# Minibinder design against a putative Fis-like DNA-binding protein

The target was a putative Fis-like DNA-binding protein from Gammaproteobacteria.

Target sequence: MTLQAESGGHMSDEPARTTERKLTINEEQRNSPISECLRQALDEYFDRLNGHDPADLYEIVMKEIEPPLLQTTLKHTGGNQTKAAKFLGMNRSTLRKKLRQYGISAIG

Starting binder: SREEDLRDAKEFAASTQKAKRALEERLRELERQAVEGDPEIDKKIATTFLRVKLYEIIISLYEAEIEALENQ

This is the structural model for those sequences.
């Protein structure tokens, strides 16, 4: 009877937990303090909403994370947007759009 | 060059710290306004709080980069 509440698939039949025991995957994911910090910050964000719906949450997060990523990459390429786009794994037109959005100078 | 990367990381970390302190001040002001649980103030508080925490994460990344560069 008590096990029925836990047999919802969380404990006993997770093959991915066995896969997680593979050292390469689990060690890298377990040792990501950024992911843990972000999760905690988001949990507190939802708590502070006091039951109200979030708006534009993806954009709120990315607006803070993307600028330092883009700026640092641009500095490492001397302001070369084509190289920066390649380093970032995105299209050059997409990079230019984001640089305009965030007001980041293309001058290196 | 390692020296340029180190200088840039330190400058960006300092600039981000300054921006975070400004957000923390705004958060404190918003919290003073939240006497009656106004939904619009609550949303502003939550958003400002999240931005502060995102800045903390970004700063910790720069601090880790600085430490790694100094240990080369």
């Amino acid at each position: 009877m008590t096990l029925q509440a836990e047999s919802g698939g969380h404990m006993s039949d997770e093959p991915a937990r066995t896969t997680e025991r593979k050292l390469t995957i689990n060690e890298e994911q377990r040792n990501s303090p950024i992911s843990e910090c972000l999760r905690q910050a988001l949990d507190e964000y939802f708590d502070r909403l006091n039951g109200h719906d979030p708006a534009d949450l993806y954009e709120i997060v990315m607006k803070e994370i993307e600028p330092p990523l883009l700026q640092t990459t641009l500095k490492h390429t001397g302001g070369n947007q084509t190289k920066a786009a390649k380093f970032l794994g995105m299209n050059r037109s997409t990079l230019r759009k984001k640089l305009r959005q965030y007001g980041i100078s293309a001058i290196g | 060059s390692r020296e340029e990367d180190l200088r840039d990381a330190k400058e960006f970390a300092a600039s981000t710290q300054k921006a975070k302190r400004a957000l923390e001040e705004r958060l404190r002001e918003l919290e003073r306004q939240a006497v009656e649980g106004d939904p619009e103030i609550d949303k502003k508080i939550a958003t400002t709080f999240l931005r502060v925490k995102l800045y903390e994460i970004i700063i910790s990344l720069y601090e880790a980069e600085i430490e790694a560069l100094e240990n080369q």

All structures and effects described here were predicted computationally, and none was checked by experiment.

## 1. E4R, P39A, K43R

On binder helix 2, P39 rested against target H52, and K43 grazed target L49, H52 and D53; E4, on helix 1, had no steady partner. Predicted binding was stronger than for the starting binder, and this mutant became the reference, the basis for further mutations and comparisons.

A39 kept the H52 contact, while R43 lay against target L49 and hydrogen-bonded to the D53 backbone. Arginine's reach and hydrogen-bond donors may explain the gain, though its effect was not isolated.

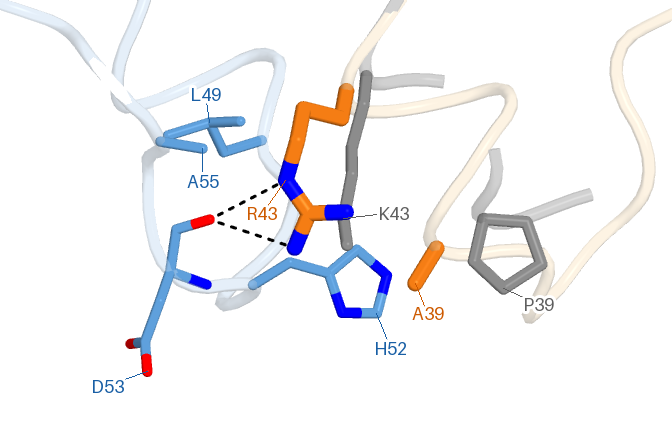
K43R and P39A near target L49, H52, D53 and A55, with old side chains gray, new ones orange and target residues blue. These views use one predicted model apiece and draw its polar contacts as dashes; some don't hold up in repeat predictions, and the text doesn't count them.

## 2. D5L

D5, on binder helix 1, only brushed target K75. Leucine was expected to help and was carried forward. It settled against target H76, while binder D8 and F12 gained contact with K75. A nonpolar side chain probably let this end of the helix sit more snugly.

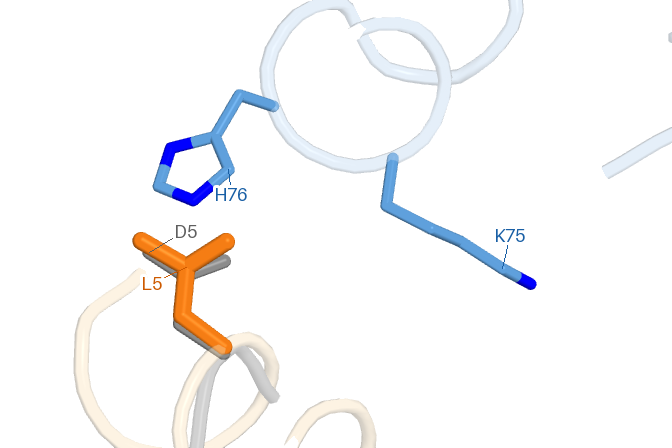
D5L near target K75 and H76, with the old binder overlaid on the new pose.

## 3. A39T, K53M, I57L

Along binder helix 2, A39 touched target H52, K53 touched A41, and I57 touched C37 and L38. Predicted binding was much weaker, so the reference stayed. The new residues kept those partners, and binder L57 also reached target I34, leaving the loss unexplained by contacts.

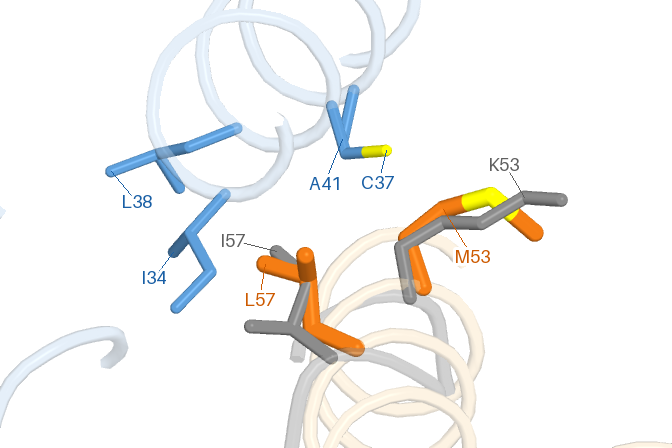
I57L and K53M beside target I34, C37, L38 and A41.

## 4. R4E, T47I

Binder R4 had no steady contact, while T47, on helix 2, leaned on target I60. The pair was expected to hurt and was dropped. I47 still met I60, but binder R51 lost its packing against target E64. Either the bulkier isoleucine or the charge reversal could have been responsible.

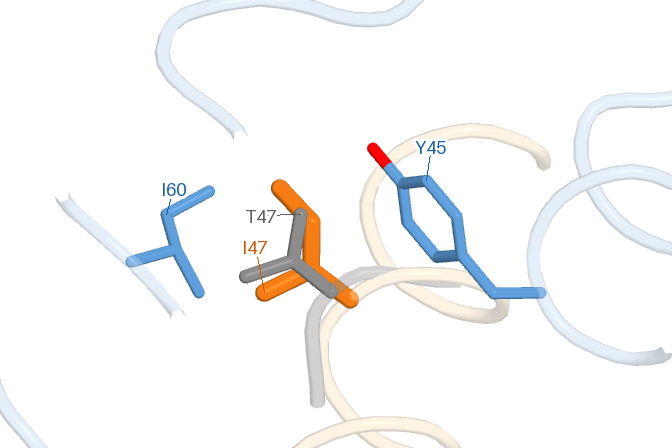
T47I beside target Y45 and I60.

## 5. D8E, T47L, F49K

Binder D8 lay against target K75, T47 against I60, and F49, on helix 2, against E44 and R48. Predicted binding weakened sharply, and the mutant was discarded. It could not be placed reliably on the target. Replacing an aromatic ring with a positive charge beside target R48 was one possible cause.

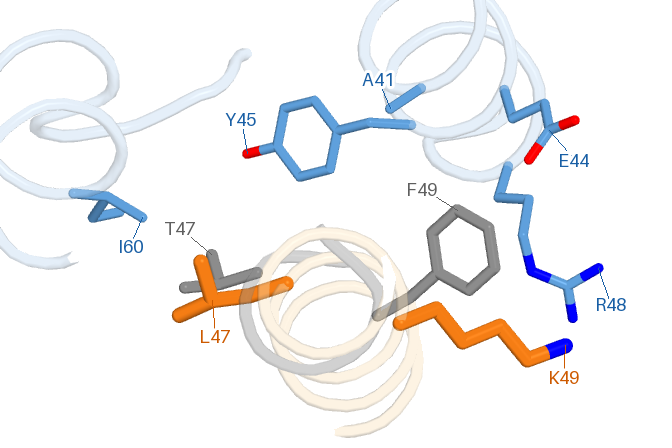
F49K and T47L near target A41, E44, Y45, R48 and I60.

## 6. A39L, A46V, L50Q

On binder helix 2, A39 met target H52; A46 nestled among target Y45, R48 and L49; and L50 contacted target A41, L42 and Y45. These mutations were expected to hurt badly and were not kept. No trustworthy arrangement of the complex emerged. Polar glutamine may have suited the hydrophobic patch poorly, or branched valine may have crowded its neighbours.

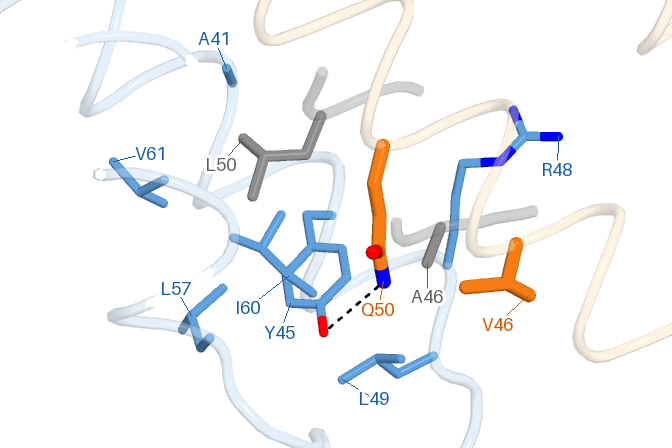
L50Q and A46V amid target residues including A41, Y45, R48 and L49.

## 7. A46E

Binder A46, against target Y45, R48 and L49, was next mutated alone. Predicted binding was far weaker, and alanine stayed.

E46 kept those neighbours and formed a salt bridge with R48. However, binder A39 lost target H52, and binder D42 lost its hydrogen bonds to target N50 and H52. The larger, charged side chain apparently displaced the adjacent target loop, costing more than the salt bridge returned.

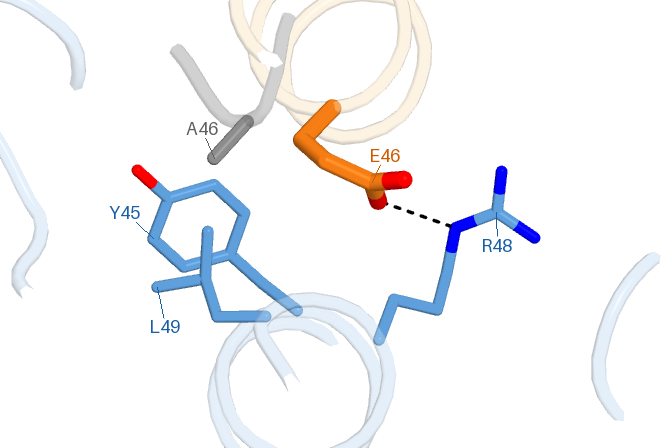
A46E among target Y45, R48 and L49.

## 8. D42H

D42, early in binder helix 2, hydrogen-bonded to target N50 and H52. Predicted binding was essentially unchanged, and the reference kept aspartate. Histidine rested against both residues without those bonds, so packing may have compensated for them.

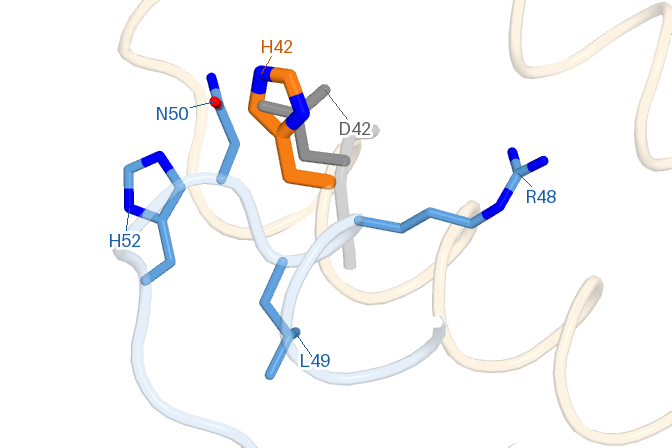
D42H near target R48, L49, N50 and H52.

## 9. A46G

This mutation removed the methyl group that binder A46 presented to target Y45, R48 and L49. It was expected to hurt and was rejected. G46 only skimmed Y45 and R48. Glycine probably left a gap and made the helix less stable; together with A46E, this suggested a site sized for alanine.

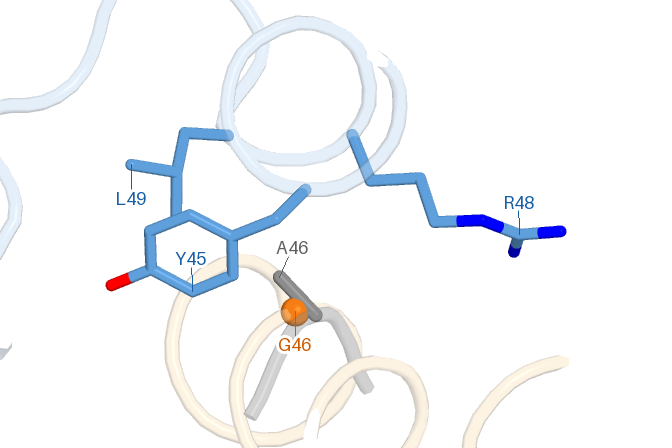
A46G beside target Y45, R48 and L49.

## 10. F12L, Y55K

F12, on binder helix 1, contacted target Q71 and K75, while Y55, on helix 2, touched and hydrogen-bonded to target E64. Predicted binding grew stronger, making this mutant the reference.

K55 formed a salt bridge with E64. L12 hardly reached Q71, and binder I57 and I58 lost target L38 and I65, respectively. The charge pair was thus the likelier source of the gain, though neither mutation was tried alone.

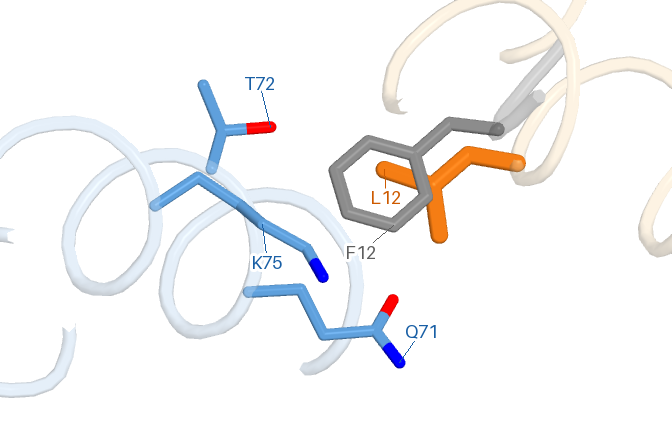
F12L near target Q71, T72 and K75.

## 11. V35S

V35, in the loop between the binder's helices, had no lasting target contact. Serine was expected neither to help nor to hurt and was not adopted. It found no partner either, and added packing elsewhere, on target K75 and L38, brought no evident benefit.

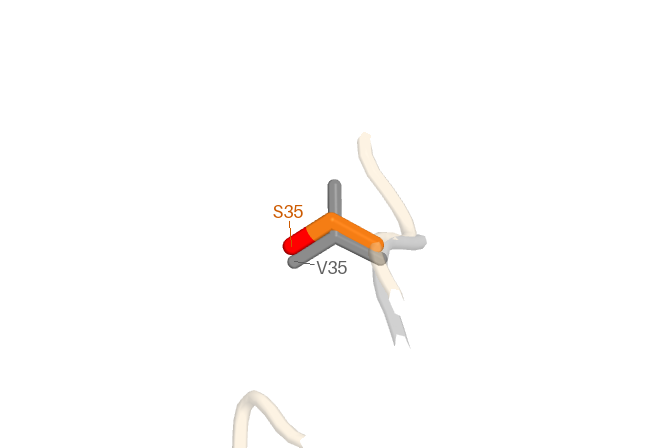
V35S, with no target residue close enough to draw.

## 12. D38R

D38, also in the binder's loop, made only glancing contact with target H52. With arginine, predicted binding was much weaker, and the reference stood. The modelled complex was too uncertain to supply an explanation. Aspartate often stabilizes the start of a helix, and that role may have been lost here.

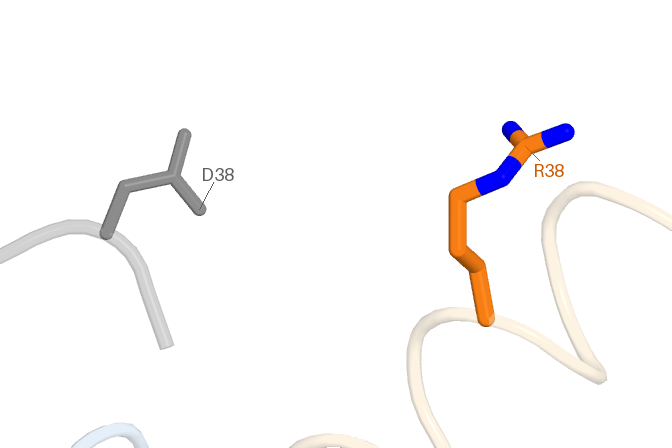
D38R overlaid on the earlier design's pose, with no target residue near enough to draw.

## 13. K10R, E25R

Neither K10 nor E25, both on binder helix 1, steadily touched the target. Predicted binding stayed about level, and the mutations were left out. The arginines also lacked partners, which probably explained the tolerance.

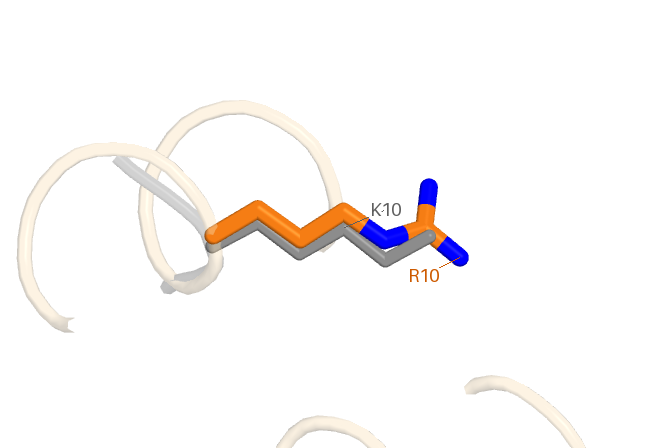
K10R, with no target residue close enough to show.

## 14. I58M

I58, on binder helix 2, sat against target P68. Methionine was expected to hurt, so isoleucine remained. M58 merely brushed target E64 and P68, and binder R51 lost its packing on E64. The flexible chain likely fitted against the proline less well than branched isoleucine.

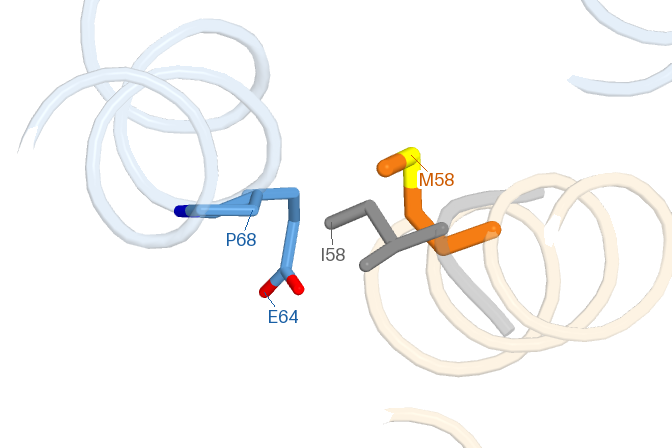
I58M beside target E64 and P68.

## 15. R43T, A46M, L50W

Binder R43 engaged target L49 and D53; A46 met target Y45, R48 and L49; and L50 met target A41, L42 and Y45. Predicted binding was far weaker, and none of the mutations was retained.

W50 spread further, onto target L38, L57, I60 and V61. But T43 had no steady partner, M46 shifted to target L49 and H52, and binder A39 lost H52. The added bulk may have disrupted the fit at the target loop despite tryptophan's broader contact.

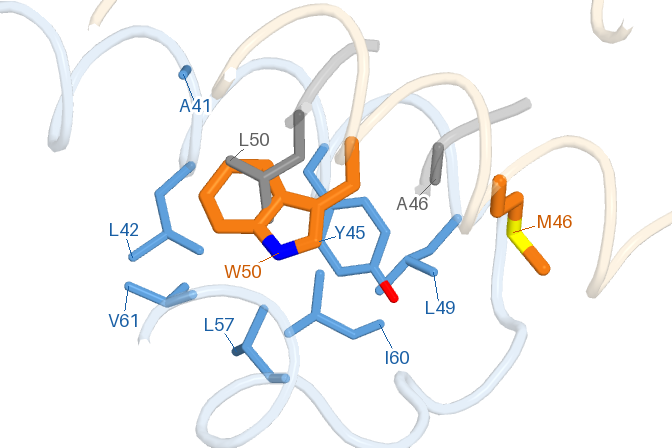
L50W and A46M amid target residues including A41, Y45, L49 and I60.

## 16. A39I, K55Y

Binder A39 touched target H52, and K55 was salt-bridged to target E64. The combination was expected to hurt and was set aside. I39 still met H52, but binder D42 lost its hydrogen bond to that residue. Y55 replaced the salt bridge with a hydrogen bond. This fitted the preference for lysine suggested by mutant 10, although isoleucine could also have contributed.

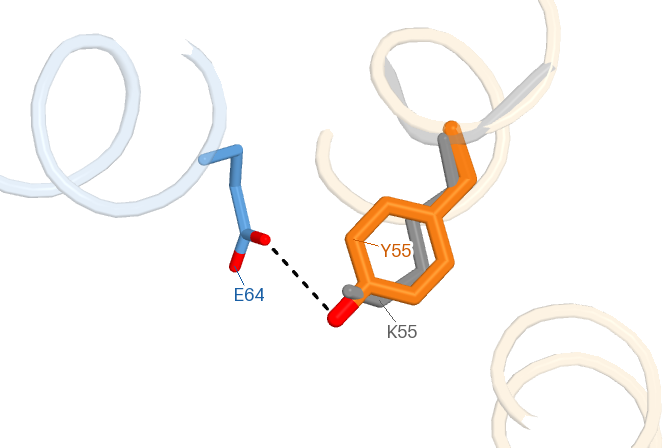
K55Y beside target E64.

## 17. D8E, A9T, A19G

On binder helix 1, D8 rested on target K75, while A9 and A19 had no steady partners. Predicted binding was stronger, and the mutant became the reference.

E8 stayed against K75, T9 hydrogen-bonded to it, and G19 made no steady contact. Binder L5 also gained packing on K75, and binder E65 formed a salt bridge with it. Surrounding this lysine more fully probably helped, though no single mutation could be credited.

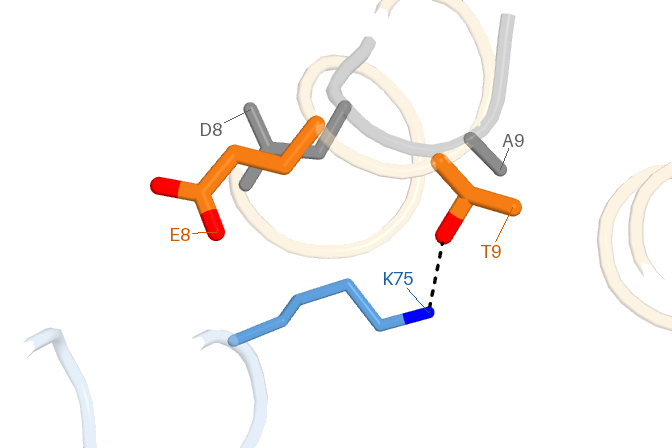
D8E and A9T beside target K75.

## Final design

Mutant 17 was the best overall, with much stronger predicted binding than the start. It carried E4R, D5L, D8E, A9T, F12L, A19G, P39A, K43R and Y55K.

Final binder: SRERLLRETKELAASTQKGKRALEERLRELERQAVEGDAEIDRKIATTFLRVKLKEIIISLYEAEIEALENQ

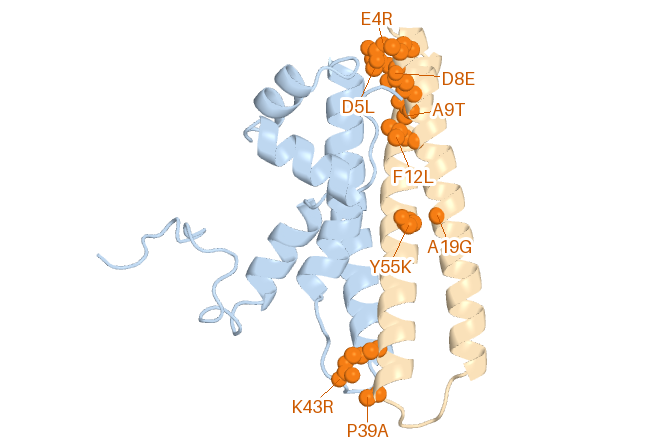
The final complex, with the target pale blue, the binder pale orange and side chains that differ from the start as orange spheres.

## What the predictions favored

Binder helix 2 carried most of the interface. The favored design placed aliphatic L50, L54, I57, I58 and L61 along a hydrophobic target surface including I34, L38, A41, Y45, V61 and P68. Aromatic binder F49 lay across target E44 and R48, and alanine was preferred at binder position 46.

Polar contacts surrounded this core. Binder D42 and R43 hydrogen-bonded to the target's N50–D53 loop, although histidine was tolerated at 42. Binder E31 paired with target R48, and binder R51 and K55 with target E64. Target K75 received packing from binder L5 and E8, hydrogen bonds from T9 and, at its backbone, R4, and a salt bridge from E65.

The predictions disfavored glycine or glutamate at binder position 46, arginine at 38 and methionine at 58. Lysine at 49 and glutamine or tryptophan at 50 also fared poorly, but were tried only in combinations. Extra contacts did not pay off in mutants that loosened the hold on the target's H52 loop.